A helical minibinder on the YbaK-type domain: a trial-by-trial study

The target was a bacterial YbaK/aminoacyl-tRNA synthetase-associated domain-containing protein, possibly one domain of a longer chain. The binder was a helical minibinder of 93 residues. Structures and outcomes alike were computed by a prediction model; no assay measured any of them, and whether any of these designs really binds is unknown.

Target sequence: MDVLARIVKTLEDAGVTWKQIRHDPVRTSQEAADVRGEPLAIGGKALVVKADETFSLVVISAASRLKSSRLKKTLSARKLRFATPEELADLTGLVPGSVPPFGEPVLPLPVRVDQSILGQDRIAFNAGSLSESIIMDRQEWYLVAGEPEIIDVSMSQE

Starting design: NKLLKELLAQVEKYKKGIESYNLEEAKVILKLLKKVWRKLVKERRKIEENGESEELQEEYKEAVKLAAKVALEYIKVVEAKIKALKAAEKANQ

The predicted pose of the binder on its target:
């Protein structure tokens, strides 16, 4: 079962509703916001990081930037970096920019969510493809994602 | 079926009390509603794994999905109540 199919099953099993949009491939958060017709801020960037020997998913608003030094401290990591495209493909089968903000059973990664997401009423993300977007209620996303640990590791892009 | 009825009854019980909850009661009820919702989601997944009659499984599966949706709606209502109660406490300090 591919990643999009796992997302849809997870949402259906939970009784949530969502909007699914098929579009031309998008590679930036601004392109995604434009094609969706939605504010940048409700975009959820799912970043795969390696903290020491452990890979995990960190979800931040597309209108924010990761503050790497704060994430390193929050995770108590000696080393912190992004997963390489090869590592991402090995872990998830996905290309950069297509990673959805879900752990098991969608992706085999633990999830943490930044405060920048919690201020939004909705969340929009690429659903395992640069050409598929899902938009859903943010509270419902939080519950379905397993109430991930809330962290403060971003700053606004302004 | 008996499990589904019990879970739905719990959801309705929690809904009926919403107007009278204080902050601490609302927090407890929120935790209980989330537990009910998670049990319903888990029950739907188990039905798919069992391999019983396809027609009966599908009917029950849809009933469980609807119950999960109802539970989720009440979770959101209780979260709104908690937010309102916290705002009222701040206004009185």

In its predicted pose, the starting design laid its second and third helices across a target surface built from Lys9 to Thr17 and from Asp137 to Glu147. On helix 2, the binder's Trp37 packed on target Ala14, Leu143 and Val144 and hydrogen-bonded to the backbone of Ala14, while Val41 packed on Asp13 and Ala14. Around this greasy center lay charge: binder Lys34 and Arg38 paired with target Glu147, Arg44 and Arg45 with Asp13, and Glu48 with Lys9. On helix 3, Leu72 packed on Val16 and Glu140, Lys69 on Gly15, Lys76 formed salt bridges with Asp137 and Glu140, and Glu79 hydrogen-bonded to Gln139. Each trial below was made on the best design so far, called the current lead.

Trial 1 was the swap Lys76Glu on helix 3. When it was introduced into the current lead, predicted binding to the target was greatly weakened. The lysine had bridged target Asp137 and Glu140; with glutamate there, the model no longer settled on a confident placement. The likely reason is charge: a negative side chain would face two negative residues. The lead kept Lys76.

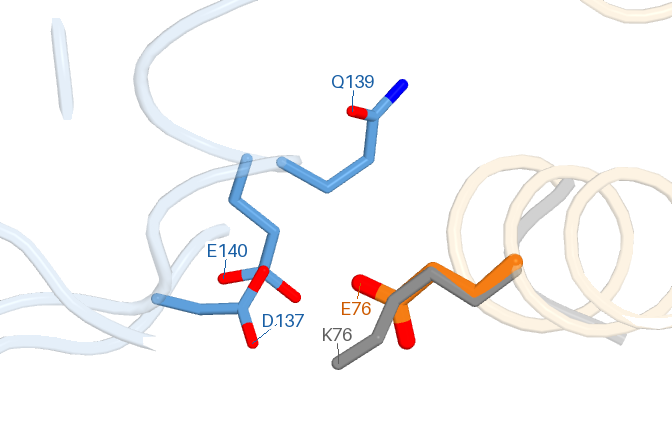
Close-up of Lys76Glu, with the old side chain in gray, the new one in orange and target residues Asp137, Gln139 and Glu140 in blue. Each close-up shows one of several predicted models, with close polar atoms joined by dashes; the description keeps to bonds found in a majority of the models.

Trial 2 paired Arg44Tyr on helix 2 with Glu79Lys on helix 3. For this pair, the model expected binding to fall sharply. Arg44 had packed on target Asp13 and paired with its charge, and Glu79 had hydrogen-bonded to Gln139; the variant had no trustworthy pose. Tyrosine carries no positive charge to offer Asp13, which may have contributed, but the trial cannot divide the loss between the two swaps. The lead stood.

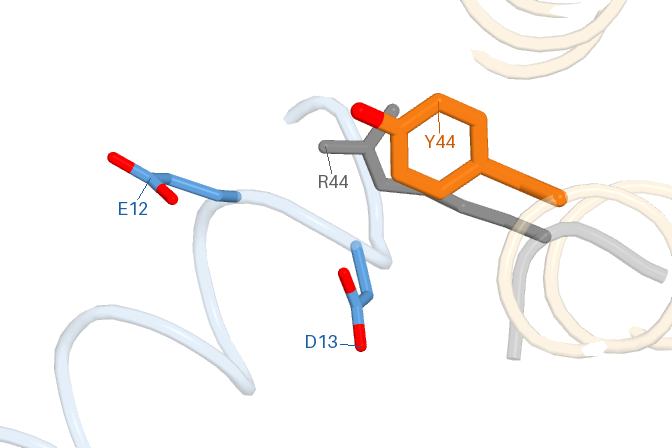
Close-up of Arg44Tyr beside target residues Glu12 and Asp13.

Trial 3 returned to position 76 with Lys76Phe. The verdict was strongly reduced predicted binding. The salt bridges to target Asp137 and Glu140 had no counterpart in a confident new pose. Phenylalanine is bulky and uncharged, so it could not have answered those two acids, which is probably why it failed. The lysine remained in the lead.

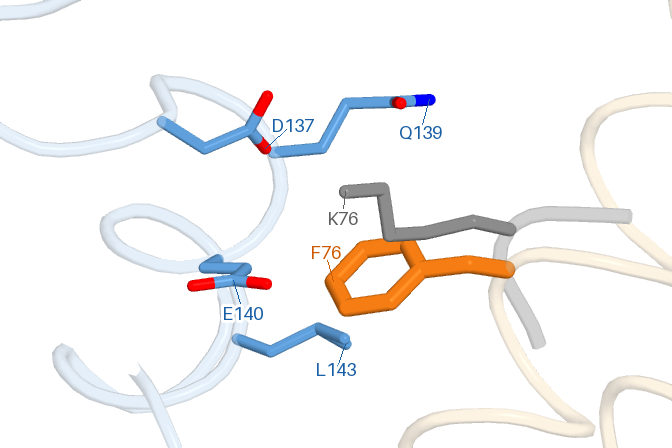
Close-up of Lys76Phe with target residues Asp137, Gln139, Glu140 and Leu143.

Trial 4 tried a smaller polar side chain at the same place, Lys76Asn. When it was introduced into the current lead, predicted binding was weakened, plainly but less severely than with glutamate or phenylalanine. The binder still docked, yet Asn76 made only slight contact with target Gln139 and Glu140, where lysine had packed and formed salt bridges. Asparagine is shorter and neutral, which plausibly accounts for the loss. It was not carried forward.

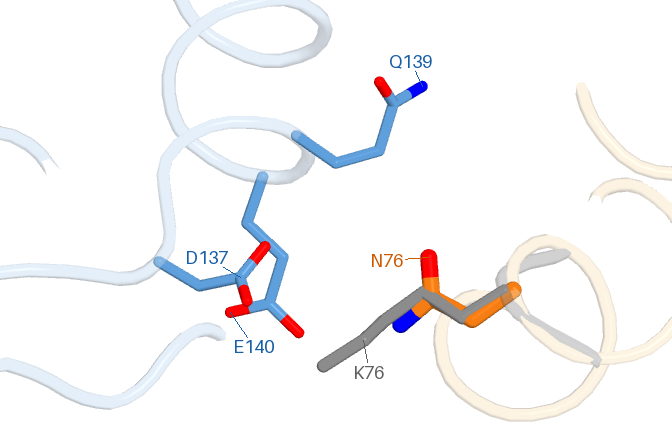
Close-up of Lys76Asn with target residues Asp137, Gln139 and Glu140.

Trial 5 combined Glu48Lys on helix 2 with Leu72Lys and Glu79Gln on helix 3. For this trio, the model expected binding to fall by a wide margin. Before the change, Glu48 paired with target Lys9 though it also sat near Asp13, Leu72 packed on Val16 and Glu140, and Glu79 bonded to Gln139. Afterwards no dependable pose remained. Putting a charged lysine where leucine had packed on Val16 may have hurt, but the swaps were not separated. None was kept.

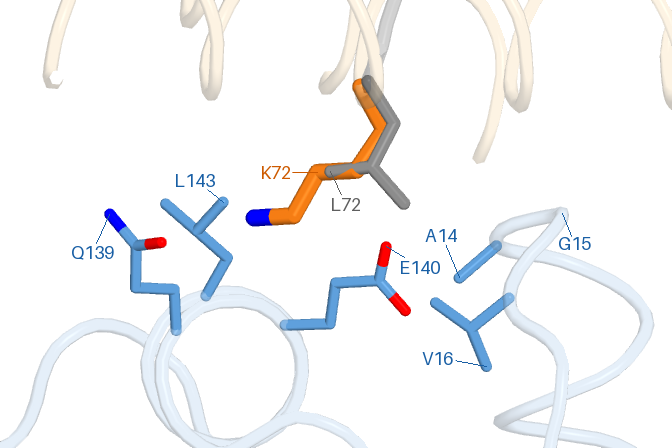
Close-up of Leu72Lys, laid onto the earlier design's pose, with target residues Ala14, Gly15, Val16, Gln139, Glu140 and Leu143.

Trial 6 joined two neighbors on helix 2, Trp37Gly and Arg38His. The verdict was far poorer predicted binding. Trp37 had covered target Ala14, Leu143 and Val144 and bonded to the backbone of Ala14, and Arg38 had paired with Glu147. The model found no convincing placement for the variant. Glycine has no side chain with which to replace the tryptophan's broad contact, a probable cause, though the histidine's share is unknown. The lead was unchanged.

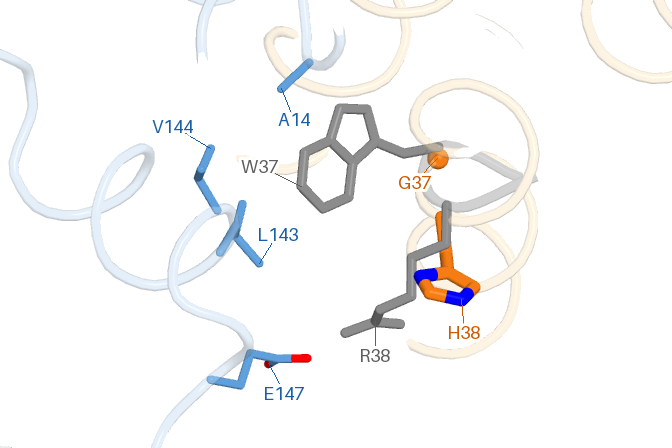
Close-up of Trp37Gly and Arg38His, laid onto the earlier design's pose, with target residues Ala14, Leu143, Val144 and Glu147.

Trial 7 brought together Trp37Asn on helix 2 and Ile75Arg and Lys76Arg on helix 3. When all three were introduced into the current lead, predicted binding was greatly weakened, and again the pose was lost. Trp37 had held its place over target Ala14, Leu143 and Val144, Ile75 had only grazed Leu143, and Lys76 had bridged Asp137 and Glu140. A small polar asparagine is a poor substitute for a large aromatic ring on that greasy patch, so it may have mattered. Since Lys76Arg preserved positive charge but arrived in company, its own effect cannot be read here. All three were dropped.

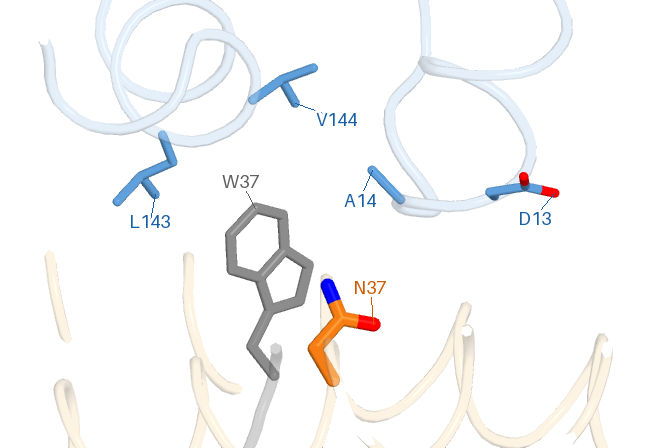
Close-up of Trp37Asn, laid onto the earlier design's pose, with target residues Asp13, Ala14, Leu143 and Val144.

Trial 8 was the single swap Gln57His on helix 3. For it, the model expected binding to rise. Neither the glutamine nor the histidine made a steady contact with the target. Elsewhere, binder Lys65 gained a salt bridge with target Glu12, but the contacts do not show how position 57 would have caused that. His57 was carried forward into a new current lead.

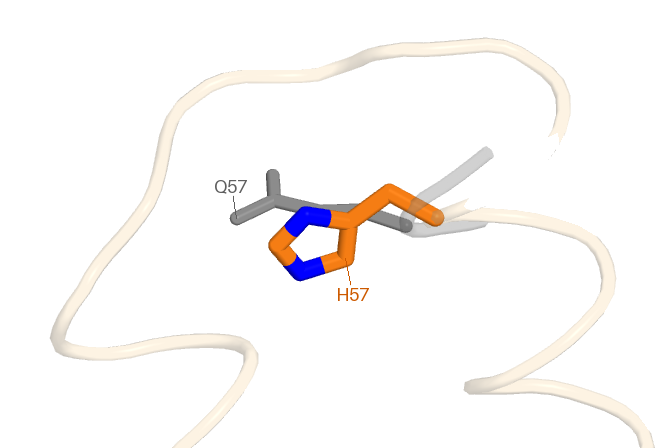
Close-up of Gln57His, where no target residue is close enough to be drawn.

Trial 9 placed Lys5Glu on helix 1 together with Ala68Leu on helix 3. The verdict was improved predicted binding. Position 5 made no steady contact with the target before or after. At position 68, alanine had only brushed target Asp13, Ala14 and Gly15, whereas leucine packed on Ala14 and Gly15. Ile75 also came to pack on Leu143, while the salt bridges from Arg44 to Asp13 and from Lys65 to Glu12 disappeared, as did the packing of Lys69 on Gly15. Leucine's larger nonpolar surface may have outweighed those losses, though the pair was not split. Glu5 and Leu68 joined His57 in the lead.

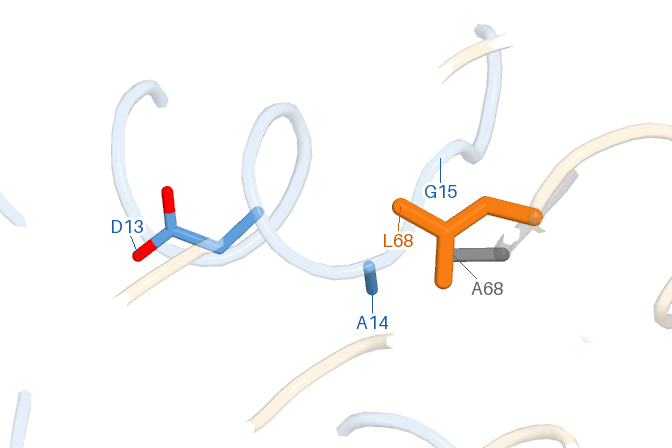
Close-up of Ala68Leu with target residues Asp13, Ala14 and Gly15.

Trial 10 was Leu72Phe on helix 3. When it was introduced into the current lead, predicted binding was greatly weakened. Leu72 now packed on target Gly15 and Val16; with phenylalanine, no reliable pose emerged. Both side chains are nonpolar, so the larger ring's bulk is the likelier problem. Leu72 stayed.

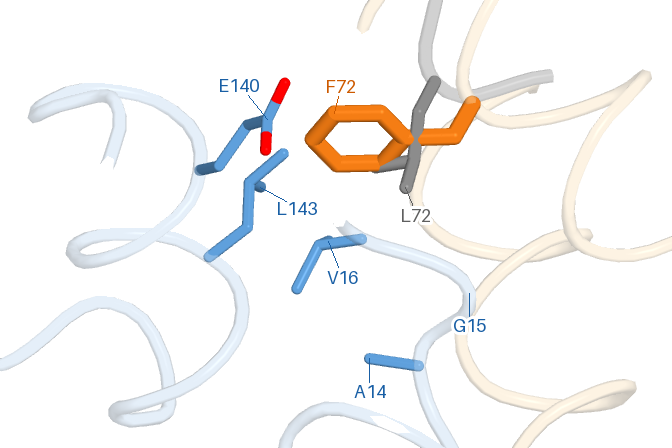
Close-up of Leu72Phe with target residues Ala14, Gly15, Val16, Glu140 and Leu143.

Trial 11 was Ala9Gly on helix 1. For this swap, the model expected binding to hold. Neither residue had steady contact with the target, which fits the lack of change. The lead kept Ala9.

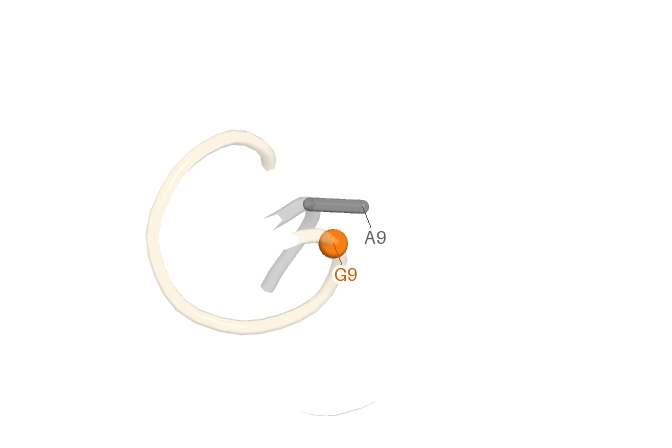
Close-up of Ala9Gly, where no target residue is close enough to be drawn.

Trial 12 reshaped three nonpolar side chains: Val41Ile on helix 2, with Leu72Met and Ile75Leu on helix 3. The verdict was reduced predicted binding. Ile41 kept the valine's packing on target Asp13 and Ala14. Met72 held Val16 and reached Glu140 and Leu143 but gave up Gly15, and Leu75 merely skimmed Leu143, where isoleucine had packed. Arg45 also lost its packing on Asp13, and Leu68 its packing on Gly15. The altered shapes probably fitted less well, but no one swap can be blamed. The lead was retained.

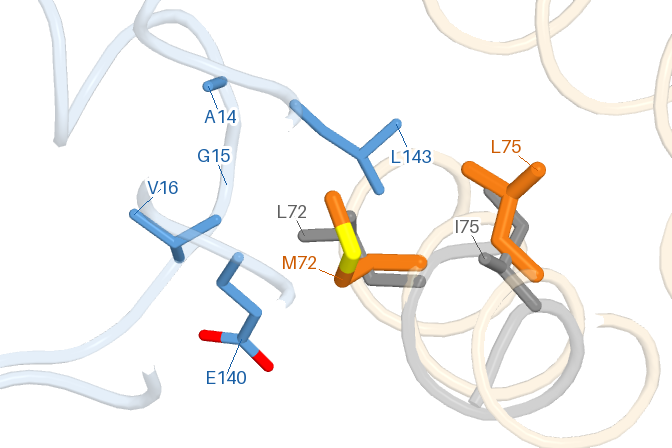
Close-up of Leu72Met and Ile75Leu with target residues Ala14, Gly15, Val16, Glu140 and Leu143.

Trial 13 paired Glu48Arg on helix 2 with Leu72Phe on helix 3. For the pair, the model expected a steep fall in binding. Glu48 was by now only lightly touching target Lys9 and Asp13, while Leu72 packed on Gly15 and Val16. The variant gave no confident pose. Leu72Phe had already fared badly by itself, so its bulk may be enough to explain this result; the effect of Arg48 stays hidden. Neither was adopted.

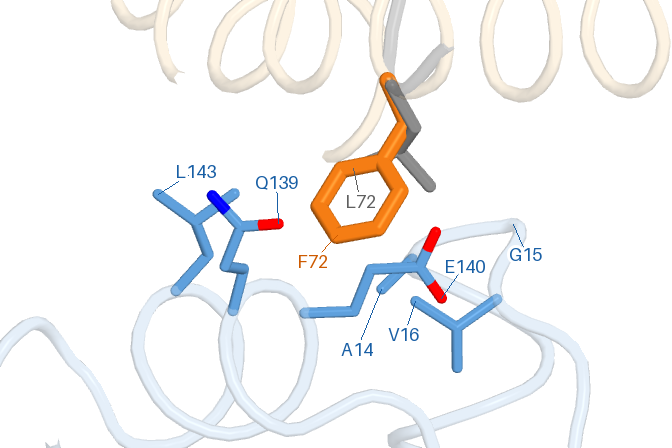
Close-up of Leu72Phe, laid onto the earlier design's pose, with target residues Ala14, Gly15, Val16, Gln139, Glu140 and Leu143.

Trial 14 was Arg38Lys on helix 2. When it was introduced into the current lead, predicted binding was left essentially unchanged. The arginine's salt bridge with target Glu147 gave way to a faint contact from lysine. The positive charge was preserved, which may be why so little was lost. Arg38 remained.

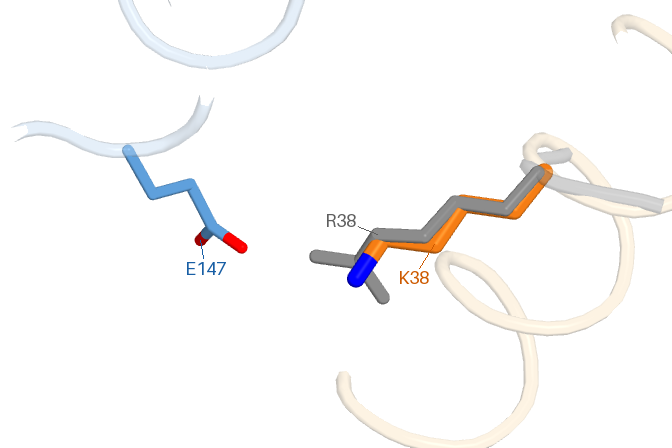
Close-up of Arg38Lys with target residue Glu147.

Trial 15 combined Arg44Asn on helix 2 with Lys69Arg and Glu73Asp on helix 3. The verdict was improved predicted binding. Arg44 had packed on target Asp13 and bonded to the backbone of Glu12; Asn44 bonded to the backbone of both Glu12 and Asp13. Lys69 had barely met Gly15, but Arg69 formed a salt bridge with Glu140. Asp73, in contrast, brought a negative charge near that same Glu140. The new polar contacts plausibly outweighed this repulsion, though the swaps were never tested apart. All three entered the lead.

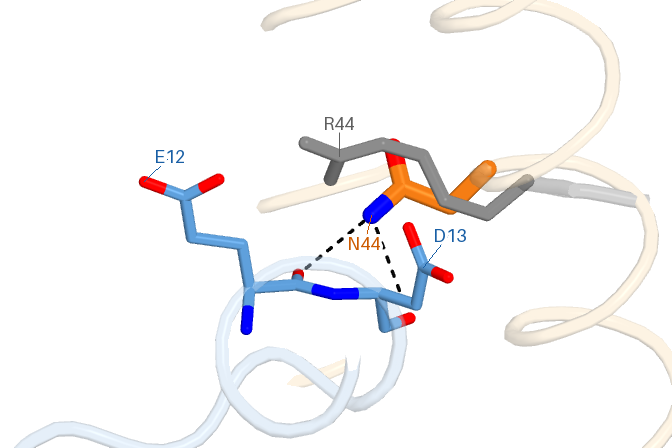
Close-up of Arg44Asn with target residues Glu12 and Asp13.

Trial 16 was Glu79Asp on helix 3. For it, the model expected binding to hold. Aspartate kept the hydrogen bond to target Gln139, consistent with its similar acidic group, while binder Lys83 came near the like-charged target Arg138. The lead kept Glu79.

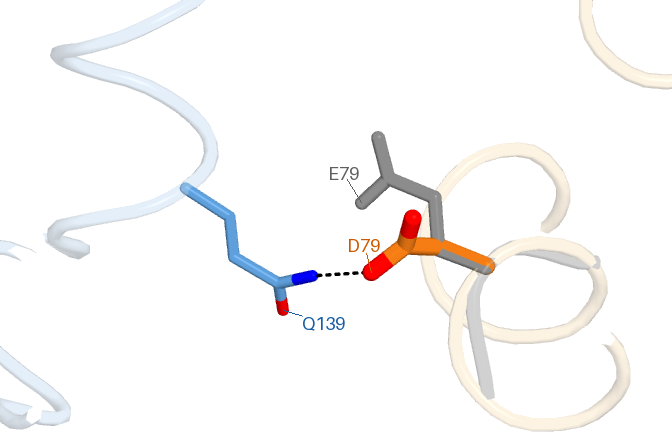
Close-up of Glu79Asp with target residue Gln139.

The best design was therefore the one from trial 15, carrying Lys5Glu, Arg44Asn, Gln57His, Ala68Leu, Lys69Arg and Glu73Asp. It was predicted to bind far better than the start, with a confident interface.

Final design: NKLLEELLAQVEKYKKGIESYNLEEAKVILKLLKKVWRKLVKENRKIEENGESEELHEEYKEAVKLALRVALDYIKVVEAKIKALKAAEKANQ

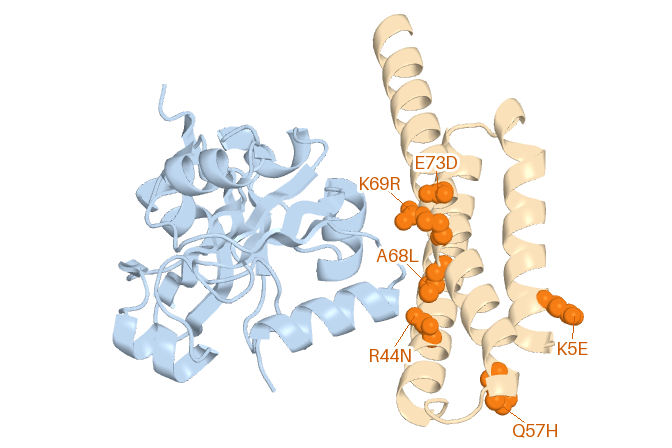
The whole final complex, with the target in pale blue, the binder in pale orange and the side chains that differ from the start as orange spheres.

What the predictions favor is a nonpolar core framed by matched charge. The binder's Trp37 appears to anchor the core over target Ala14, Leu143 and Val144; both trials that replaced it failed badly, though always with other swaps. Val41, Leu68, Leu72 and Ile75 complete it. Position 72 favors leucine: phenylalanine alone was strongly disfavored, and lysine and methionine fared poorly in combinations. Leu68 came in with a gain, but with a partner. At position 76, lysine is the clearest need, facing target Asp137 and Glu140; glutamate, phenylalanine and asparagine each lost ground alone, and arginine remains unresolved. Positive charge also suits positions 34, 38 and 45, near target Glu147 and Asp13, and probably 69, near Glu140. Position 44 seems well served by a side chain that can bond to the backbone of Glu12 and Asp13, and position 79 by an acid near Gln139. The things to avoid are negative charge at position 76, excess bulk at position 72, and loss of the broad aromatic surface at 37. Residues away from the interface are not always neutral: Gln57His was predicted to help for reasons the contacts leave unexplained.